The target is spinach chloroplast oxygen-evolving enhancer protein 3: EARPIVVGPPPPLSGGLPGTENSDQARDGTLPYTKDRFYLQPLPPTEAAQRAKVSASEILNVKQFIDRKAWPSLQNDLRLRASYLRYDLKTVISAKPKDEKKSLQELTSKLFSSIDNLDHAAKIKSPTEAEKYYGQTVSNINEVLAKLG

The starting design is a 91-residue minibinder: GEPSPFLLFLMWFERPILKYAEWLEKEAGEEDPDYDDFEFVDEEGNVLSEEDLEKILDKAEERAKAAGESEEAEERAEQIRFLLERFGFLQ

Computed backbone of the complex, before any changes:
């Protein structure tokens, strides 16, 4: 049974009242260790391209989780690497000349569609679909990396 | 100045995501957690879809920008989307 995360209005900005914790946290950023661990650090386009290549290479390594049928590990690692890759590719695309943006955007969209399908294959625990979509993901990664140089 | 209610909402929205991440680190030290163990809901308990989450974030960002908080709103929304994608709440 899934644990709910409630989306609702913030408390009033009158932080400091006994039993109220959220207004002070919203203003001051009360979890600096967690932010350092989980916030994405933006990079300029050249460095973003290099980090994208690393993230893409790490996605290739998820094959080991398919082979072991370690489905949560597959999803965890895939989602982590994909989130960085998606962000860095946006940075790279934004710096491309207009005539190059469209082809890279199309390749990126195709790549993330295959990554989403691989994640779904892990969710339903299907080795057959995982092998299929891993193969598509590898092919799409190679096309994207060719455009990065 | 005080943050607008819309920027405050963005700051408030990221807090449970960060608490989820903190919980995950504690539990993952012994086993890989299932990211599908969590879901976002409204105050009535209705499950919020990916499209619902995107609309909520876009609306809050747009309204915070209208209140003169464009840089902060963009930074907050960007980090929230990254966290949601990292933990599988957005595709």
């Amino acid at each position: 049974e899934a644990r709910p995360i409630v989306v609702g209005p913030p408390p009033p900005l009158s932080g400091g009242l006994p039993g109220t914790e959220n207004s002070d946290q919203a203003r001051d950023g009360t979890l600096p260790y967690t932010k350092d661990r989980f916030y994405l650090q933006p990079l300029p386009p050249t460095e973003a391209a290099q980090r994208a290549k690393v993230s893409a290479s790490e996605i290739l390594n998820v094959k080991q989780f398919i082979d072991r049928k370690a489905w949560p590990s597959l999803q965890n690692d895939l989602r982590l690497r994909a989130s960085y890759l998606r962000y860095d590719l946006k940075t790279v695309i934004s710096a491309k000349p207009k005539d190059e943006k469209k082809s890279l955007q199309e390749l990126t969209s195709k790549l993330f569609s295959s990554i989403d399908n691989l994640d779904h294959a892990a969710k339903i625990k299907s080795p057959t679909e995982a092998e299929k979509y891993y193969g598509q993901t590898v092919s799409n990664i190679n096309e994207v990396l060719a455009k990065l140089g | 100045g005080e943050p607008s209610p819309f920027l405050l909402f963005l700051m408030w929205f990221e807090r449970p995501i960060l608490k989820y991440a903190e919980w995950l680190e504690k539990e993952a030290g012994e086993e890989d957690p299932d990211y599908d163990d969590f879901e976002f809901v409204d105050e009535e308990g209705n499950v919020l879809s990916e499209e619902d989450l995107e609309k909520i974030l876009d609306k809050a960002e747009e309204r915070a920008k209208a209140a003169g908080e464009s840089e902060e709103a963009e930074e907050r929304a960007e980090q929230i989307r990254f966290l949601l994608e990292r933990f599988g709440f957005l595709q």

The binder's strand pairs with the target's N-terminal strand, from Arg3 to Val7. Its first helix lies along the proline-rich stretch that follows and reaches the target loop containing Phe38, while its third helix meets that loop and a target helix bearing Leu80, Arg86 and Tyr87. All structures and effects described here are computed, not measured.

What happens with Met11Glu + Glu85Tyr? Predicted affinity rises, and this candidate becomes the working design. In the binder's first helix, Glu11 trades methionine's contact with target Ala26 for a salt bridge to Arg27. In the third, Tyr85 still rests against target Arg86 but gives up the salt bridge. Either substitution could be responsible.

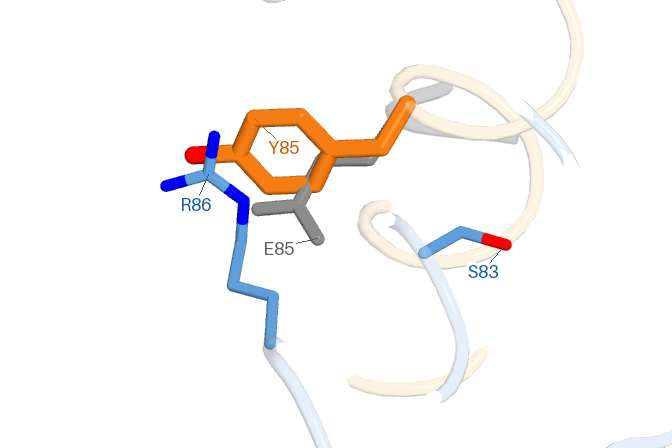
Glu85Tyr near target Ser83 and Arg86, with the old side chain gray, the new one orange and target residues blue. Throughout, dashed lines are the polar contacts of just the one model drawn; the description keeps to bonds found in a majority of the models.

How does Leu18Glu + Asp36Gln fare? The pair is expected to hurt. Binder Leu18 lies against target Leu31, Thr34, Lys35 and Phe38, whereas glutamate moves to Gly29, Thr30 and Tyr33. Losing that largely hydrophobic packing may outweigh the new hydrogen bonds, from Glu18 to the target's Thr30 backbone and from loop residue Gln36 to target Arg79.

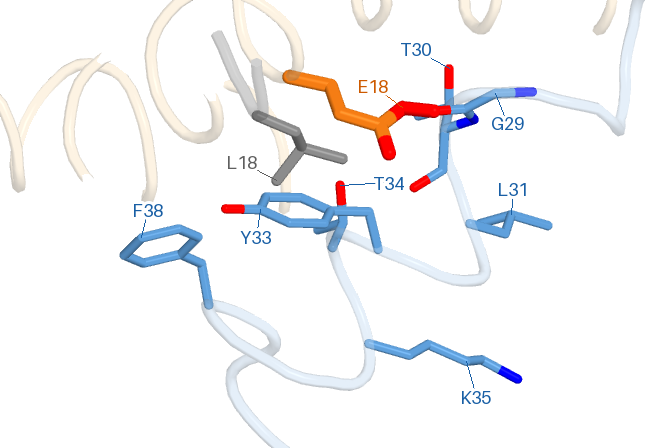
Leu18Glu with target residues including Thr30, Leu31, Tyr33 and Phe38.

What about Phe38Val + Tyr85Arg? Predicted affinity holds roughly steady, so the working design stays. On the binder's strand, the smaller Val38 keeps target Ile5 but loses Arg3. Binder Arg85 sits against target Arg86 despite their like charges, suggesting a tolerant position, though the two effects could cancel.

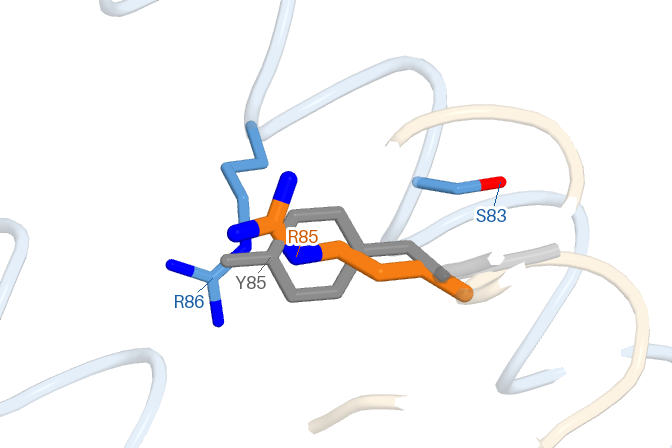
Tyr85Arg beside target Ser83 and Arg86.

What does Leu83Asn do? It is predicted to stabilize the complex and is carried forward. Leucine at this third-helix position simply touches target Phe38, while asparagine hydrogen-bonds to that residue's backbone. A short, neutral amide seems well suited to the exposed main chain of this loop.

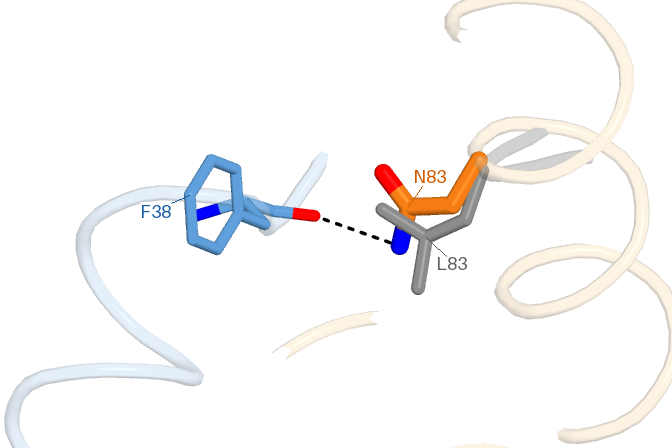
Leu83Asn next to target Phe38.

And Arg86Asp? Predicted affinity falls sharply. Binder Arg86 spans target Phe38 and Leu80, but aspartate reaches only Leu80. The long side chain probably helps tie the target's loop and helix to the binder, and reversing the charge may add to the cost.

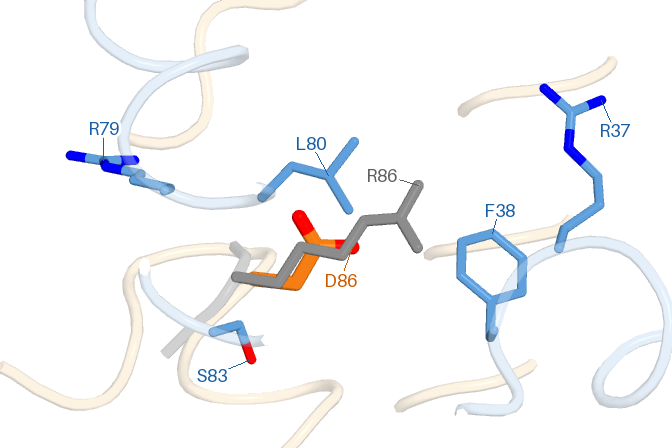
Arg86Asp among target Arg37, Phe38, Arg79, Leu80 and Ser83.

Where does Phe40Met + Arg86Lys lead? This candidate is less likely to bind, by the model. On the binder's strand, Met40 keeps target Val7 but loses Ile5. Binder Lys86 retains target Leu80 and hydrogen-bonds to the Arg37 backbone, yet loses Phe38 just as aspartate does. Positive charge alone may be insufficient, although Met40 could also explain the decline.

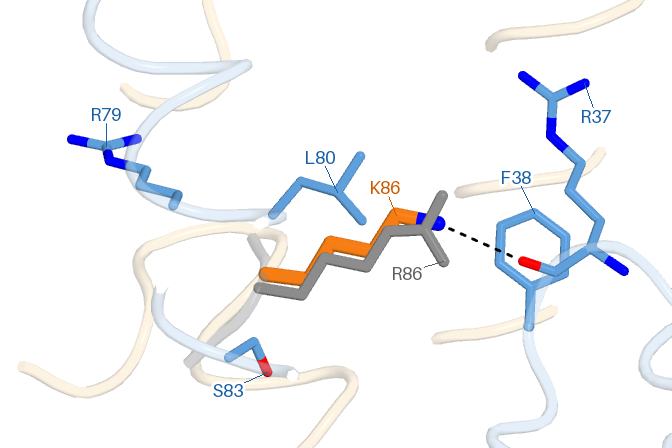
Arg86Lys with target residues including Arg37, Phe38 and Leu80.

How does the complex respond to Asn83Glu? Predicted affinity decreases steeply. Glutamate touches target Phe38 without asparagine's backbone hydrogen bond, and the whole binder shifts on the target. A plausible reason is that a carboxylate cannot donate a hydrogen bond and is costly to bury.

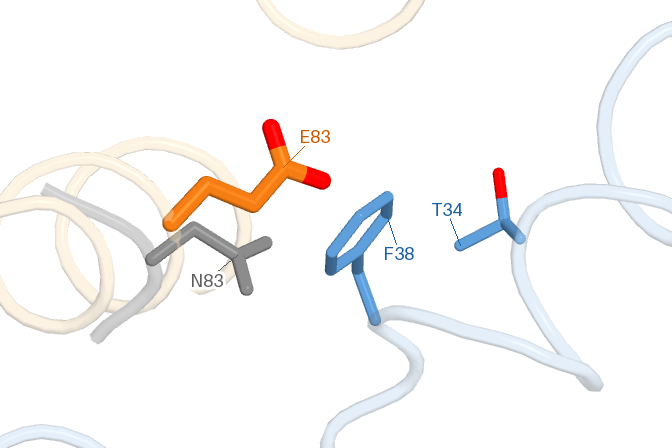
Asn83Glu near target Thr34 and Phe38.

What comes of Pro5Met + Phe40Leu? Predicted affinity increases, and both substitutions join the working design. Binder Met5, at the start of the first helix, meets target Leu13 as proline does, and binder Leu40 keeps phenylalanine's partners, target Ile5 and Val7. The unchanged contacts do not explain the gain, though a better hydrophobic fit is possible.

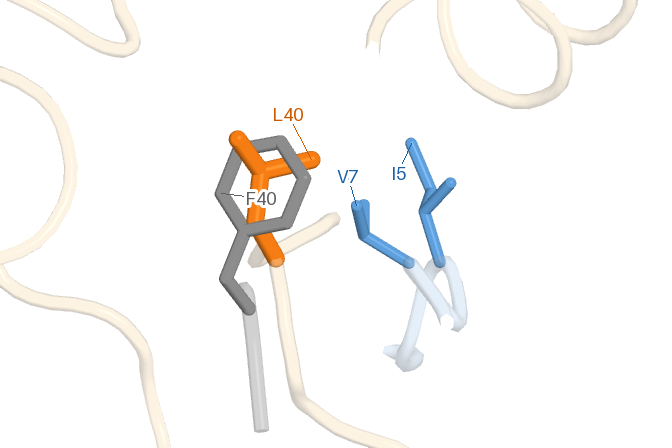
Phe40Leu beside target Ile5 and Val7.

What is the effect of Asp32Lys? It is expected to hurt slightly. In the binder loop before the strand, aspartate sits against target Pro72 and Ser73 and hydrogen-bonds to the serine. Lysine touches target Asn76 instead, which apparently does not quite compensate.

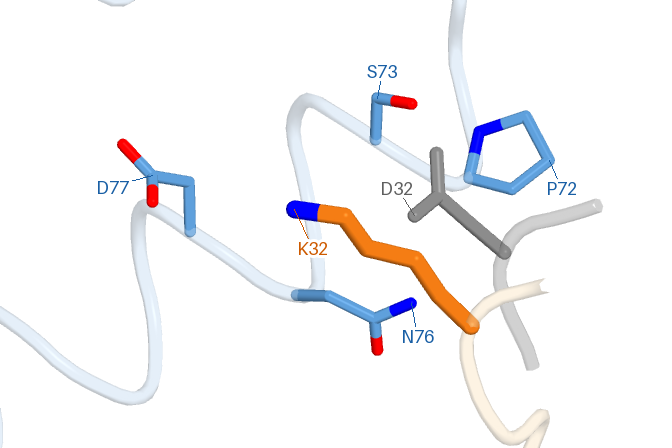
Asp32Lys with target Pro72, Ser73, Asn76 and Asp77.

How does Glu78Gln compare? Predicted affinity is essentially unchanged, and the working design keeps glutamate. Both side chains reach from the third helix to target Tyr87 and Lys90, but only glutamate forms a salt bridge with the lysine. That bridge seems to contribute little, as is common near solvent.

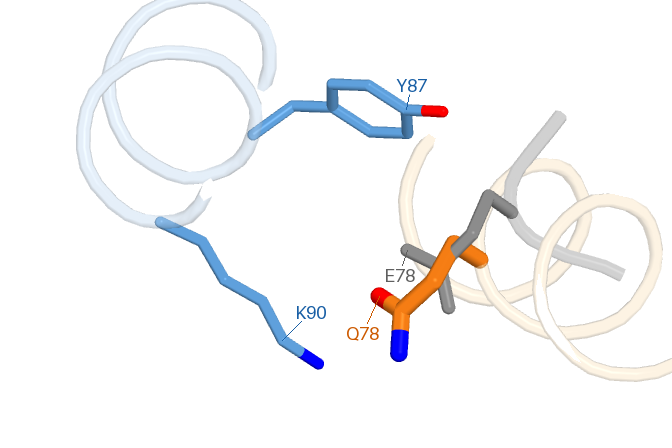
Glu78Gln beside target Tyr87 and Lys90.

What follows from Trp12Met + Glu39Asp? Predicted affinity falls a little. Binder Trp12 covers target Pro9, Pro10 and Pro11, while methionine meets only Pro12. Binder Asp39 preserves the strand's backbone hydrogen bonds to target Arg3 and Ile5, so the lost pairing of an aromatic ring with prolines is the likelier cause.

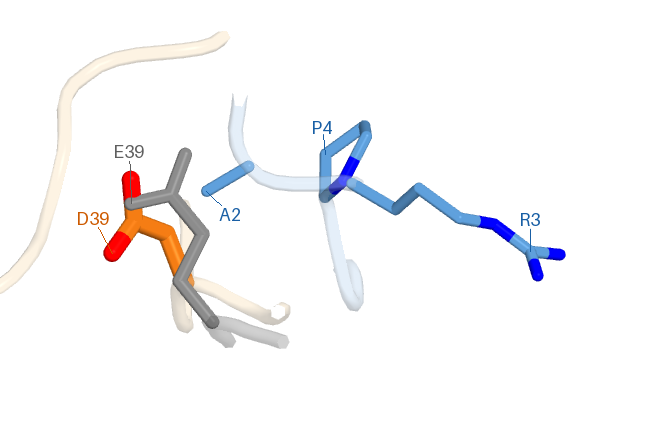
Glu39Asp alongside target Ala2, Arg3 and Pro4.

What about Met5Ala? It is predicted to destabilize the complex. Alanine still touches target Leu13, but its methyl group offers much less hydrophobic surface, which may explain the loss. Elsewhere, binder Leu8 parts from target Arg27.

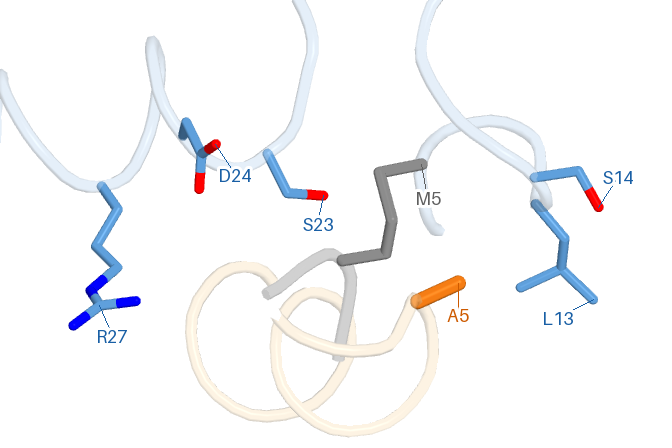
Met5Ala with target residues including Leu13, Ser14 and Arg27.

How does Met5Pro + Arg76Glu turn out? Predicted affinity decreases. The restored proline has no lasting contact with target Leu13, while binder Glu76 in the third helix touches target Arg27, where arginine had no consistent partner. This fits a preference for more bulk at position 5, without isolating it.

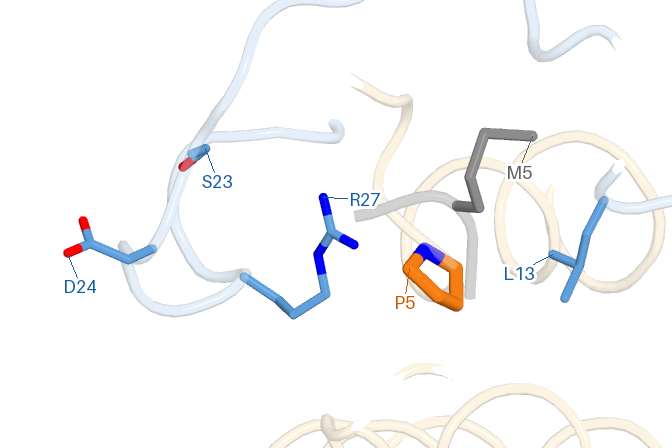
Met5Pro near target Leu13, Ser23, Asp24 and Arg27.

What does Pro33Tyr + Arg76Asn bring? By the model, this candidate is less likely to bind. Binder Tyr33 leans on target Asn76 but lacks the hydrogen bond made by proline's backbone, and neighboring Asp32 lets go of target Pro72 and Ser73. Binder position 76 engages the target with neither side chain, so a disturbed loop is the likelier explanation.

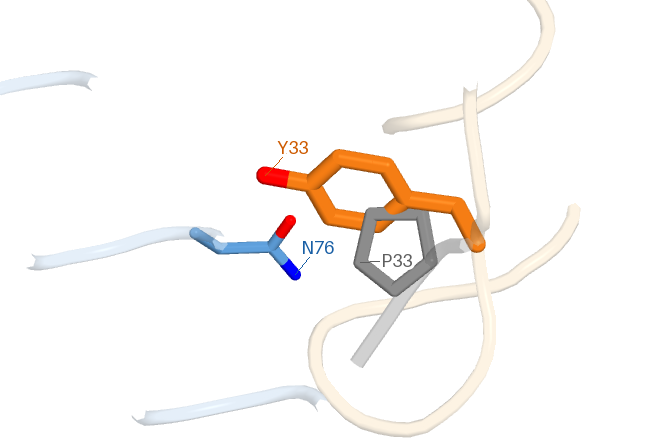
Pro33Tyr next to target Asn76.

And Lys26Trp + Glu78Tyr? The pair is expected to hurt badly. Binder position 26, in the first helix, has no regular target partner before or after. Tyr78 stays against target Tyr87 and Lys90 without the salt bridge, but glutamine loses that bridge harmlessly. The local contacts therefore leave a drop this large unexplained.

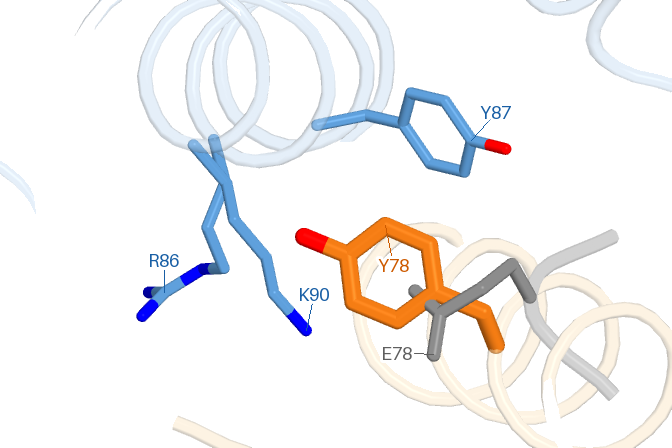
Glu78Tyr among target Arg86, Tyr87 and Lys90.

What happens with Pro16Trp + Gln79Met? Predicted affinity falls. In the first helix, Trp16 adds target Ile5 to proline's contact with Val7. In the third, Met79 remains against target Tyr39 and Leu40 but cannot make glutamine's hydrogen bond to the latter's backbone. That missing bond or the tryptophan's bulk could be the cause.

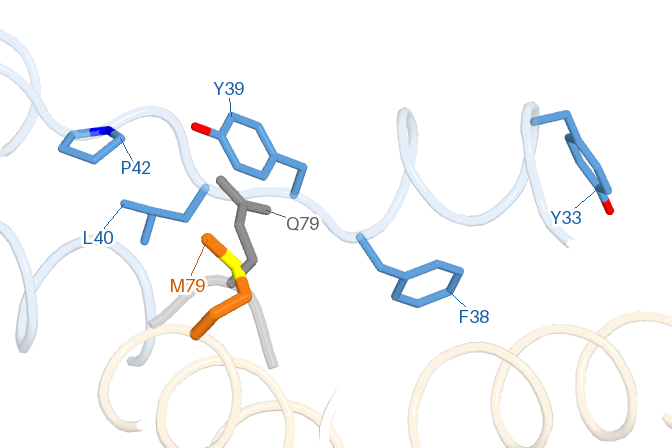
Gln79Met with target residues including Tyr39, Leu40 and Pro42.

How does Met5Tyr + Phe38Tyr fare? Predicted affinity barely moves, and the working design is retained. Binder Tyr5 extends methionine's contact with target Leu13 across Pro12 to Gly15, hydrogen-bonding to the Pro12 and Leu13 backbone. Binder Tyr38 keeps target Arg3 and Ile5 and adds a hydrogen bond to the arginine. These bonds may only repay the cost of displacing water.

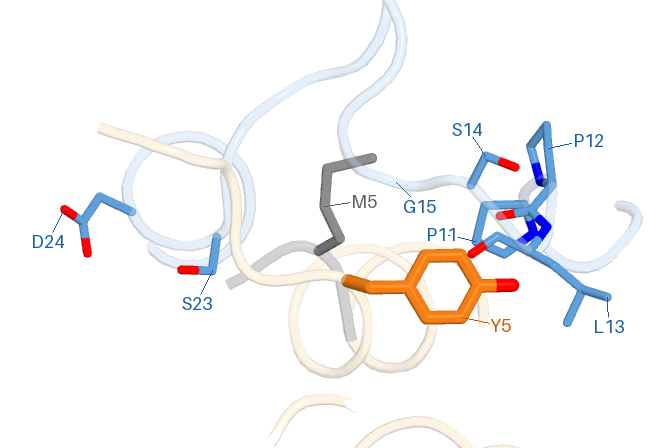
Met5Tyr with target residues including Pro12, Leu13, Ser14 and Gly15.

The best design overall carries Pro5Met + Met11Glu + Phe40Leu + Leu83Asn + Glu85Tyr: GEPSMFLLFLEWFERPILKYAEWLEKEAGEEDPDYDDFELVDEEGNVLSEEDLEKILDKAEERAKAAGESEEAEERAEQIRFNLYRFGFLQ

Its predicted affinity is far higher than the starting design's, with moderate confidence in the modelled interface. The early salt bridge from binder Glu11 to target Arg27 does not persist in it.

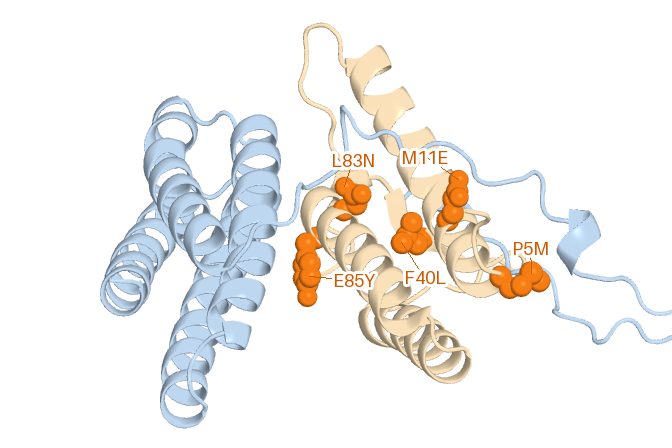
The whole final complex, with the target pale blue, the binder pale orange and side chains that differ from the start as orange spheres.

Against this target, the predictions favor a binder strand that pairs through the backbone at positions 37, 39 and 41, with a hydrophobic residue such as Leu40 covering target Ile5 and Val7. In the first helix, they favor a sizable side chain at position 5 for target Leu13 and, less certainly, Trp12 for the prolines and Leu18 for target Phe38. In the following loop, Asp32 and probably Pro33 are worth keeping.

The clearest predicted preferences lie in the third helix: a neutral amide at binder position 83 to bond with the target's Phe38 backbone, and a long arginine at 86 to span target Phe38 and Leu80. Binder Gln79 may serve a similar role at the target's Leu40 backbone. Extra hydrogen bonds and salt bridges do not reliably raise predicted affinity, and the substitutions most clearly to avoid are acidic residues at binder positions 83 and 86.